Our target was N-alpha-acetyltransferase 40 from Methanomicrobia. The site had two sides: a helical face rich in aromatic and aliphatic side chains, and a stretch of strands and loops with an acidic patch at its edge.

Here is the target's sequence: MKKIERCQLKDFNEGDIAFIVTITKENMAPLIKEAWGLDWDKSFEERYVKDLRSSGVVKKIYKGDKLVGYCWFSEHDKDNEVFINSIQLGKDYQGKGTGVQVLKLIEHIALNRNMKYLSLAVQETNLNAIGVYQRFGFCEVSRGNGSILMRKLIVRS

We began with this 69-residue minibinder: MISAKNIRIVEYEKDGKRYIRVIFLDLLQRLNPLQRYFLIKLLRRFLRKRGYKVDEDTEVEIEFRGRRR

The predicted pose of the binder on its target:
Amino acid sequence: MKKIERCQLKDFNEGDIAFIVTITKENMAPLIKEAWGLDWDKSFEERYVKDLRSSGVVKKIYKGDKLVGYCWFSEHDKDNEVFINSIQLGKDYQGKGTGVQVLKLIEHIALNRNMKYLSLAVQETNLNAIGVYQRFGFCEVSRGNGSILMRKLIVRS
Amino acid sequence: MISAKNIRIVEYEKDGKRYIRVIFLDLLQRLNPLQRYFLIKLLRRFLRKRGYKVDEDTEVEIEFRGRRR
Repeated sequence: MKKIERCQLKDFNEGDIAFIVTITKENMAPLIKEAWGLDWDKSFEERYVKDLRSSGVVKKIYKGDKLVGYCWFSEHDKDNEVFINSIQLGKDYQGKGTGVQVLKLIEHIALNRNMKYLSLAVQETNLNAIGVYQRFGFCEVSRGNGSILMRKLIVRS
Repeated sequence: MISAKNIRIVEYEKDGKRYIRVIFLDLLQRLNPLQRYFLIKLLRRFLRKRGYKVDEDTEVEIEFRGRRR
């Protein structure tokens, strides 16, 4: 009998592109429409996939044998940080601590790379995500253009 | 939505392609890829309304210049 399934990060491959596009659209298209009045379109998807293939680290997120999401982050040496480009979880796994487990895994990776900070950008209107980040230890650095730049100092415990 | 208060707009050409760089002064900001894409779409509309020529051969760029620490 399982007590609690912990998240594991697994390497991304080309077969995962459809999953990544689908889950990102499902989670983000309503927010984009609400915030900016813009529709989700194929040209964005093509650009997103191109960027995702060419920069940073993309990992699939598993709970046991179940694929529940993905994360995408980049190392920025000049800023001594790991920047989190995206964390996307399937709706059935949101609000259940899975996001915090993923943040802990990314923080561990950043610590092993001797980075000082975790950083991310979040929509001002995404109150649930902001709350999760604040509880994890992120603080607001600045805001503008509907976005909040948040940062956490990584502390070795 | 667009923080238009402290913006500098610079037009230039490189390799036969025209660019418009929108510089946000005194704003320390970074965007994730999704936000960058959609903000650029909004900026293309903003620039056209301000009389800039923005067509399919125009690249719009964003730059943030934070203040000194």

The binder's first helix lay against the hydrophobic face, while the preceding loop ran along the target's strands. All structures and binding effects here were predicted, so experiments might tell another story.

For the Gln29Asp variant, we expected much weaker binding than the starting design's. In the binder's loop, Gln29 had hydrogen-bonded to the backbone of target Ser147. With aspartate, the binder could not be placed reliably, perhaps because a short, charged side chain was costly to bury there.

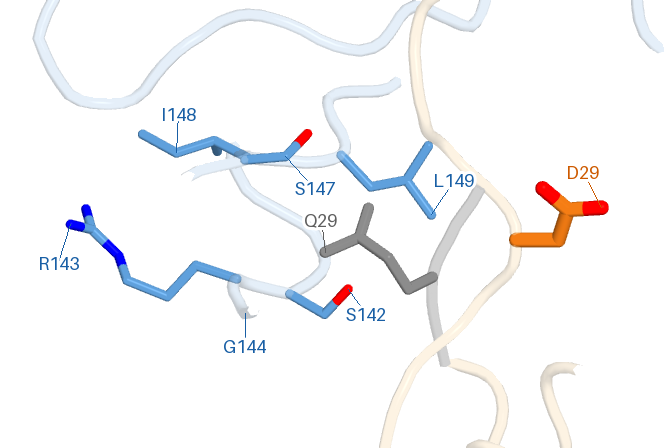
Gln29Asp, overlaid on the earlier pose, with the old side chain gray, the new orange, and target residues including Ser147 and Leu149 blue. In every panel, a dashed line is a polar contact in that particular model; some don't hold up in repeat predictions, and the text doesn't count them.

When we made Gln29Met, predicted binding went up. Methionine gave up that hydrogen bond and lay against target Arg143, Ser147 and Leu149, suggesting that nonpolar packing was worth more here. This became the baseline, the design on which further changes were made.

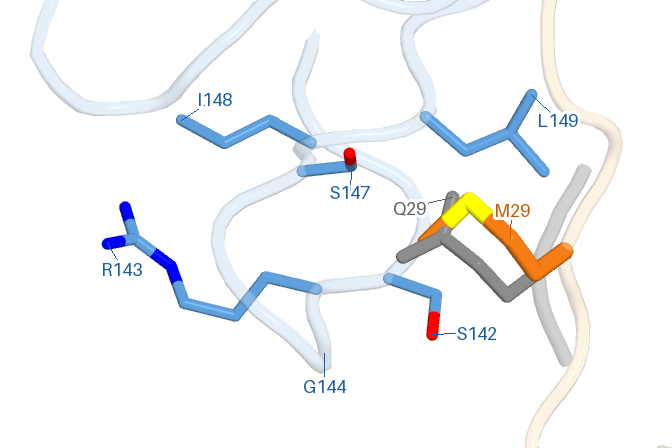
Gln29Met beside target Arg143, Ser147 and Leu149.

It seemed that Ile2Leu+Leu31Phe left computed affinity far lower. Binder position 2 stayed peripheral. Phe31 pressed on target Asn145 and Ser147, while binder Phe24 and Leu27 lost their hold on that target loop. The ring may have crowded them, though neither change was tested alone.

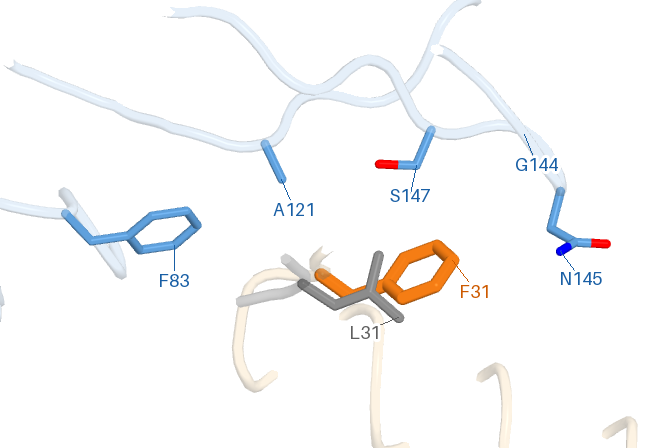
Leu31Phe near target Phe83, Asn145 and Ser147.

For this binder, Met1Gly was predicted to be binding-neutral. It removed a contact with target Trp36, which apparently contributed little. We kept Met1, since ties left the baseline unchanged.

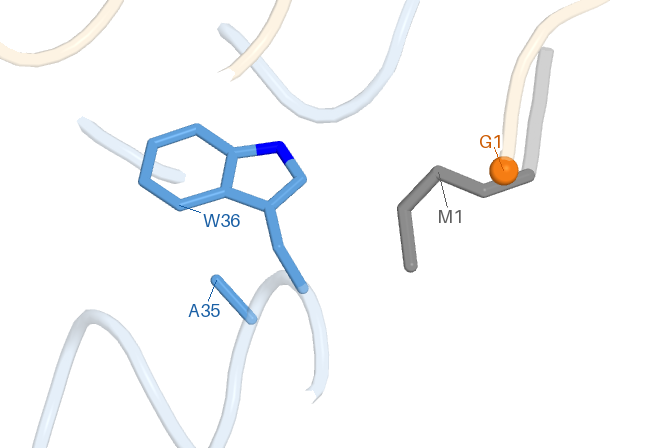
Met1Gly beside target Ala35 and Trp36.

For Leu34Ile, we expected binding on par with the baseline's. This helix residue still nestled among target Met28, Ile32 and Phe44, exchanging Trp36 for Trp40 and Tyr48. The pocket seemed to accept either hydrophobic shape.

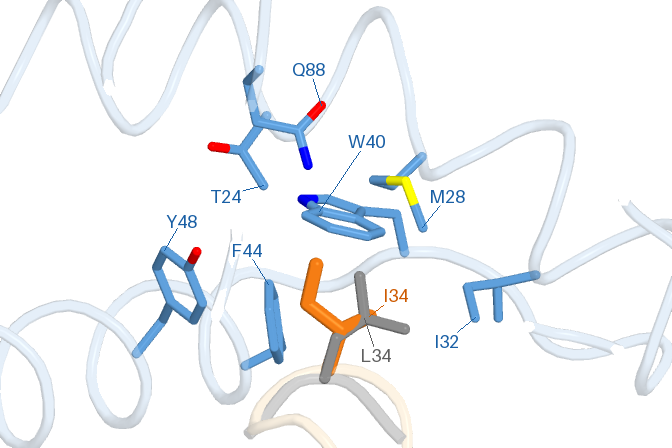
Leu34Ile among target Met28, Ile32, Trp40 and Phe44.

When we made Leu34Lys+Gln35Leu, predicted binding fell sharply. Leu34 had filled the hydrophobic pocket, and its neighbour Gln35 had hydrogen-bonded to target Ser147. No trustworthy pose emerged for the pair. Burying lysine's charge was a plausible cause, but this variant could not separate the changes.

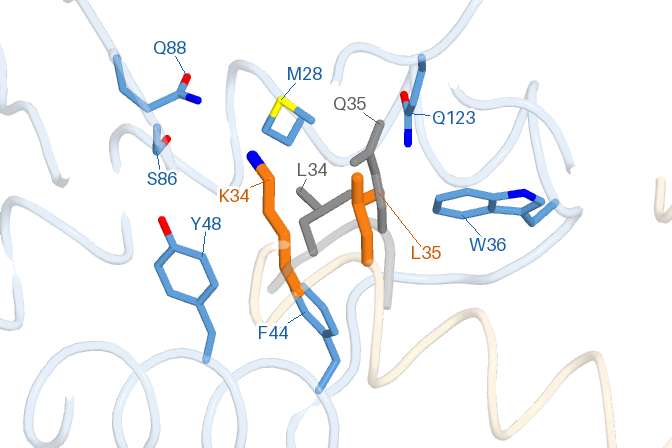
Leu34Lys+Gln35Leu near target Met28, Trp36, Phe44 and Gln123.

Phe38Met appeared to leave modelled affinity where it was. From the binder's helix, methionine reached target Ile32, Trp36, Leu38 and Phe44 just as the ring had, so hydrophobic bulk probably mattered more than aromaticity.

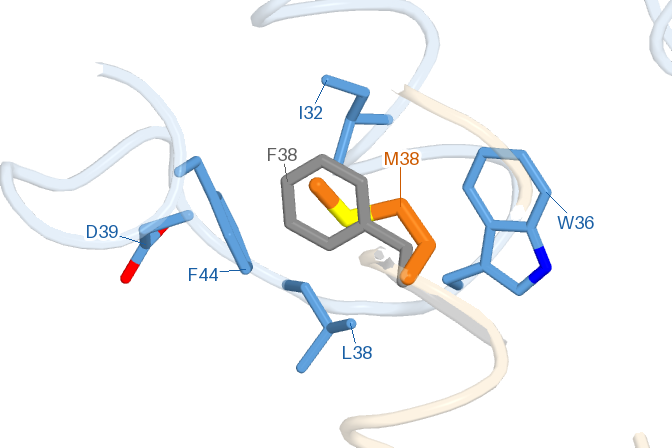
Phe38Met among target Ile32, Trp36, Leu38 and Phe44.

Leu28Ala was computed to be neutral for binding. This loop residue lost its packing against target Leu149 but kept its backbone hydrogen bond to target Ser142, an interaction that needs no particular side chain.

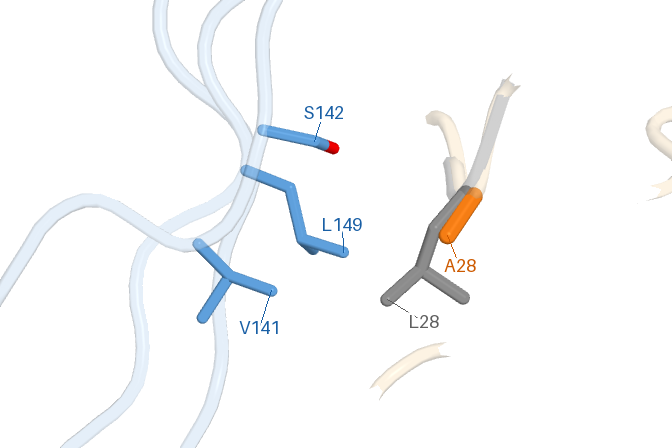
Leu28Ala beside target Val141, Ser142 and Leu149.

For Arg30Leu, we expected weaker binding than the baseline's. The loop's arginine had formed salt bridges with target Asp79 and Glu81 and a hydrogen bond with His76. Leucine offered only packing against target Phe83 and Leu149, apparently too little to replace that polar network.

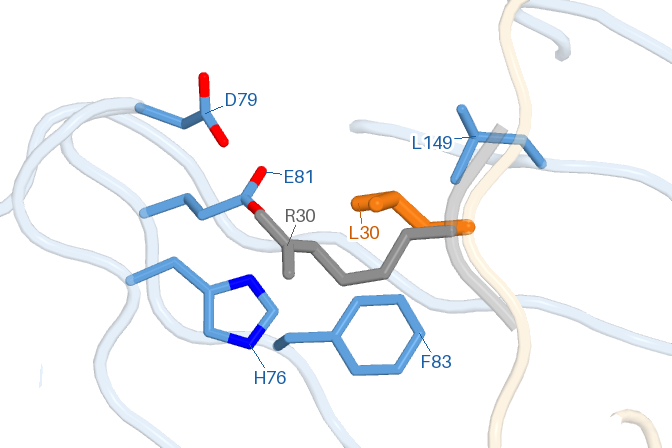
Arg30Leu near target His76, Asp79, Glu81 and Phe83.

With Leu27Gln+Met29Gln, predicted binding went far down. Both loop residues traded packing for hydrogen bonds, Gln27 to target Asn145 and Gln29 to the backbone of target Gly144 and Ser147. Undoing the earlier methionine gain probably explained part of the loss; position 27's share remained unknown.

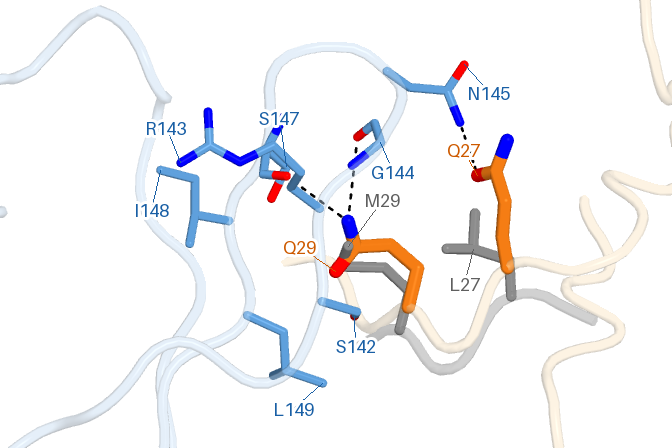
Leu27Gln+Met29Gln beside target Gly144, Asn145 and Ser147.

It seemed that Leu28Tyr left computed affinity about the same. Tyrosine kept the backbone bond and added packing on target Val141 and a hydrogen bond to target Arg151. Those extra contacts brought no evident benefit.

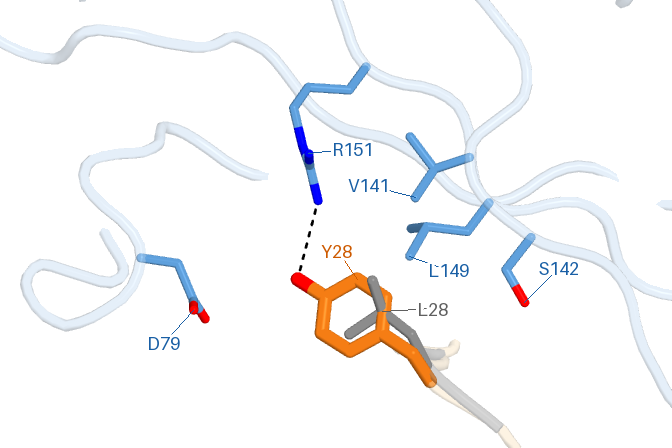
Leu28Tyr near target Val141, Leu149 and Arg151.

For this binder, Gln35Ser was predicted to hinder binding severely. Glutamine had rested on target Ala121 and hydrogen-bonded to Ser147, whereas serine scarcely reached the surface. Binder Arg30 also lost contact with target His76. Position 35 seemed to need a longer side chain.

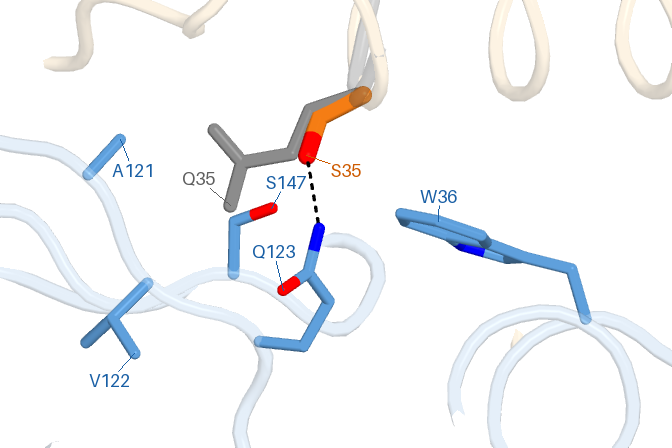
Gln35Ser near target Ala121, Gln123 and Ser147.

For Leu31Ser+Arg68Glu, we expected far weaker binding. Position 31 made only glancing contact before and after. In the binder's tail, position 68 swapped a salt bridge with target Asp79 for one with Arg151, previously a repulsive neighbour. These contacts did not readily explain so large a loss.

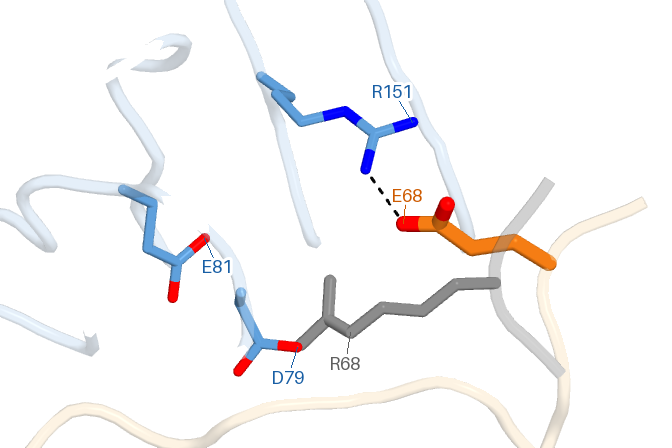
Arg68Glu near target Asp79, Glu81 and Arg151.

When we made Gln35Asn+Tyr37Asn, modelled binding dropped steeply. The helix's Tyr37 had lain across target Ser43, Phe44 and Arg47, hydrogen-bonding to Phe44's backbone. Shortening both it and Gln35 may have removed supports for the helix, but there was no dependable pose to inspect.

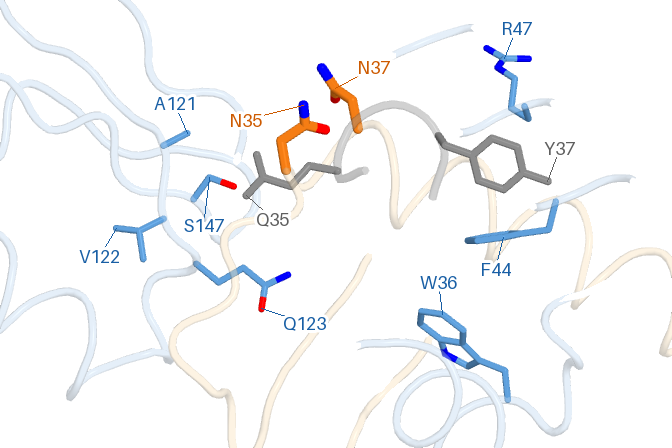
Gln35Asn+Tyr37Asn near target Phe44, Arg47, Ala121 and Ser147.

Leu31Trp+Leu34Glu appeared to leave predicted affinity much lower. Trp31 merely brushed the target, and of Leu34's pocket contacts, glutamate kept only target Phe44. A charge in that pocket was a likely liability, although bulk at 31 again coincided with lost contacts from binder Phe24 and Leu27.

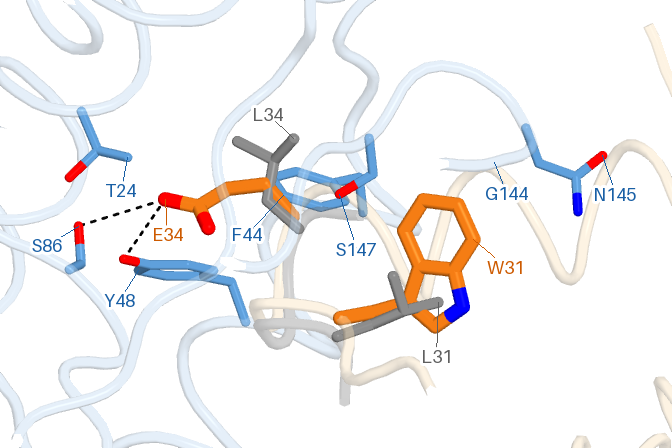
Leu31Trp+Leu34Glu near target Phe44, Tyr48, Asn145 and Ser147.

For this binder, Gln35Leu+Arg68Leu was predicted to help binding. Leu35 gave up the hydrogen bond to target Ser147 but packed against Trp36, Ala121, Val122 and Gln123. Leu68 settled on target Val141, shedding both the Asp79 salt bridge and the repulsion from Arg151. Either change could have supplied the gain, and both entered the new baseline. This also pointed to lysine as the problem in Leu34Lys+Gln35Leu.

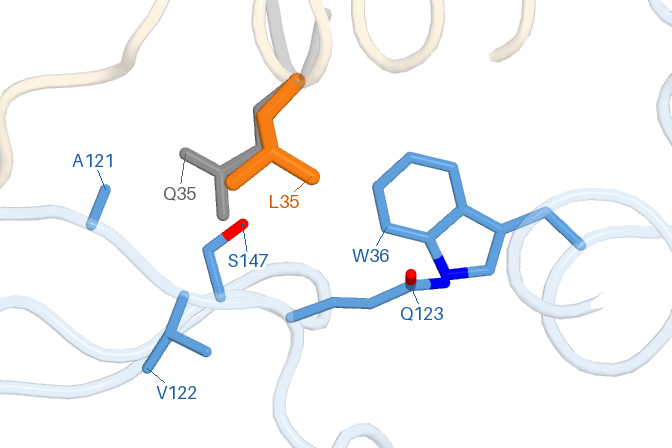
Gln35Leu among target Trp36, Ala121, Val122 and Gln123.

For Met1Gly+Tyr37Gln, we expected binding far weaker than this new baseline's. Gly1 lost the packing on target Trp36 and Asn145. Gln37 kept the hydrogen bond and touched target Phe44 and Arg47, but no longer Ser43. Since Met1Gly alone had been neutral on the earlier baseline, the missing ring was the likelier cause.

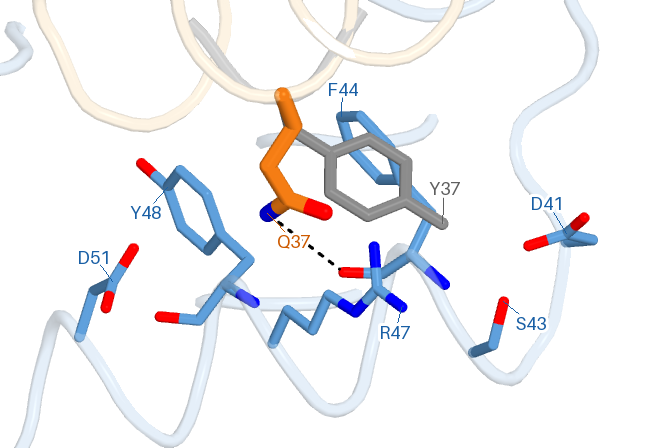
Tyr37Gln beside target Ser43, Phe44 and Arg47.

When we made Leu34Gly, predicted binding went down. Leucine's packing against target Met28, Ile32, Trp40 and Phe44 disappeared, as did binder Asn32's hydrogen bond to target Ala121. Glycine presumably left the pocket empty and may also have loosened the helix.

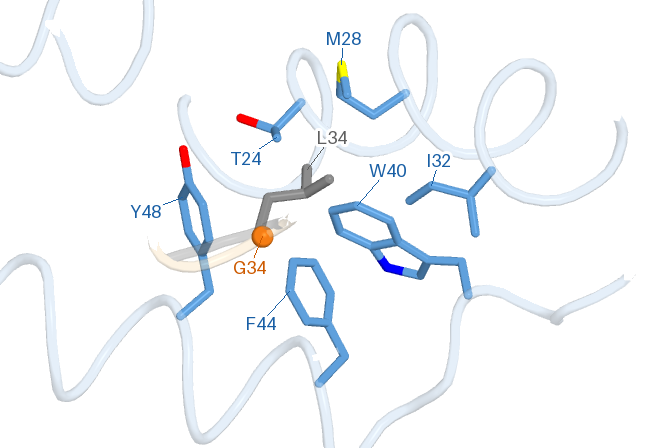
Leu34Gly among target Met28, Ile32, Trp40 and Phe44.

The best design overall carried Gln29Met+Gln35Leu+Arg68Leu and was predicted to bind far better than the start.

Here is its sequence: MISAKNIRIVEYEKDGKRYIRVIFLDLLMRLNPLLRYFLIKLLRRFLRKRGYKVDEDTEVEIEFRGRLR

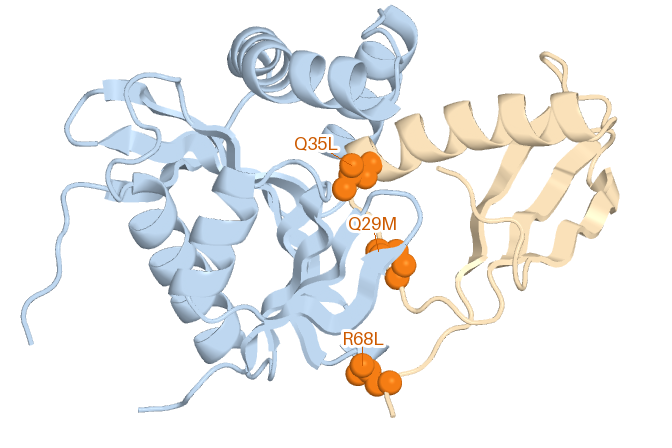
The whole final complex, with the target pale blue, the binder pale orange, and the Gln29Met+Gln35Leu+Arg68Leu side chains as orange spheres.

So what did this target want? In the binder's helix, the predictions favored a hydrophobic face: leucine or isoleucine at 34, phenylalanine or methionine at 38, and tyrosine's ring at 37. Position 35 needed reach, and leucine there did best, in company with leucine at 68. In the binder's loop, they favored methionine at 29 against the target's strand and arginine at 30 facing its acidic patch. Position 28 bonded through its backbone and, like position 1, tolerated change.

The predictions argued against aspartate or glutamine at 29, losing the charge at 30, emptying the pocket at 34, and serine at 35. Charges at 34, smaller polar residues at 37 and replacements for Leu31 also looked worth avoiding, though that evidence came only from paired changes.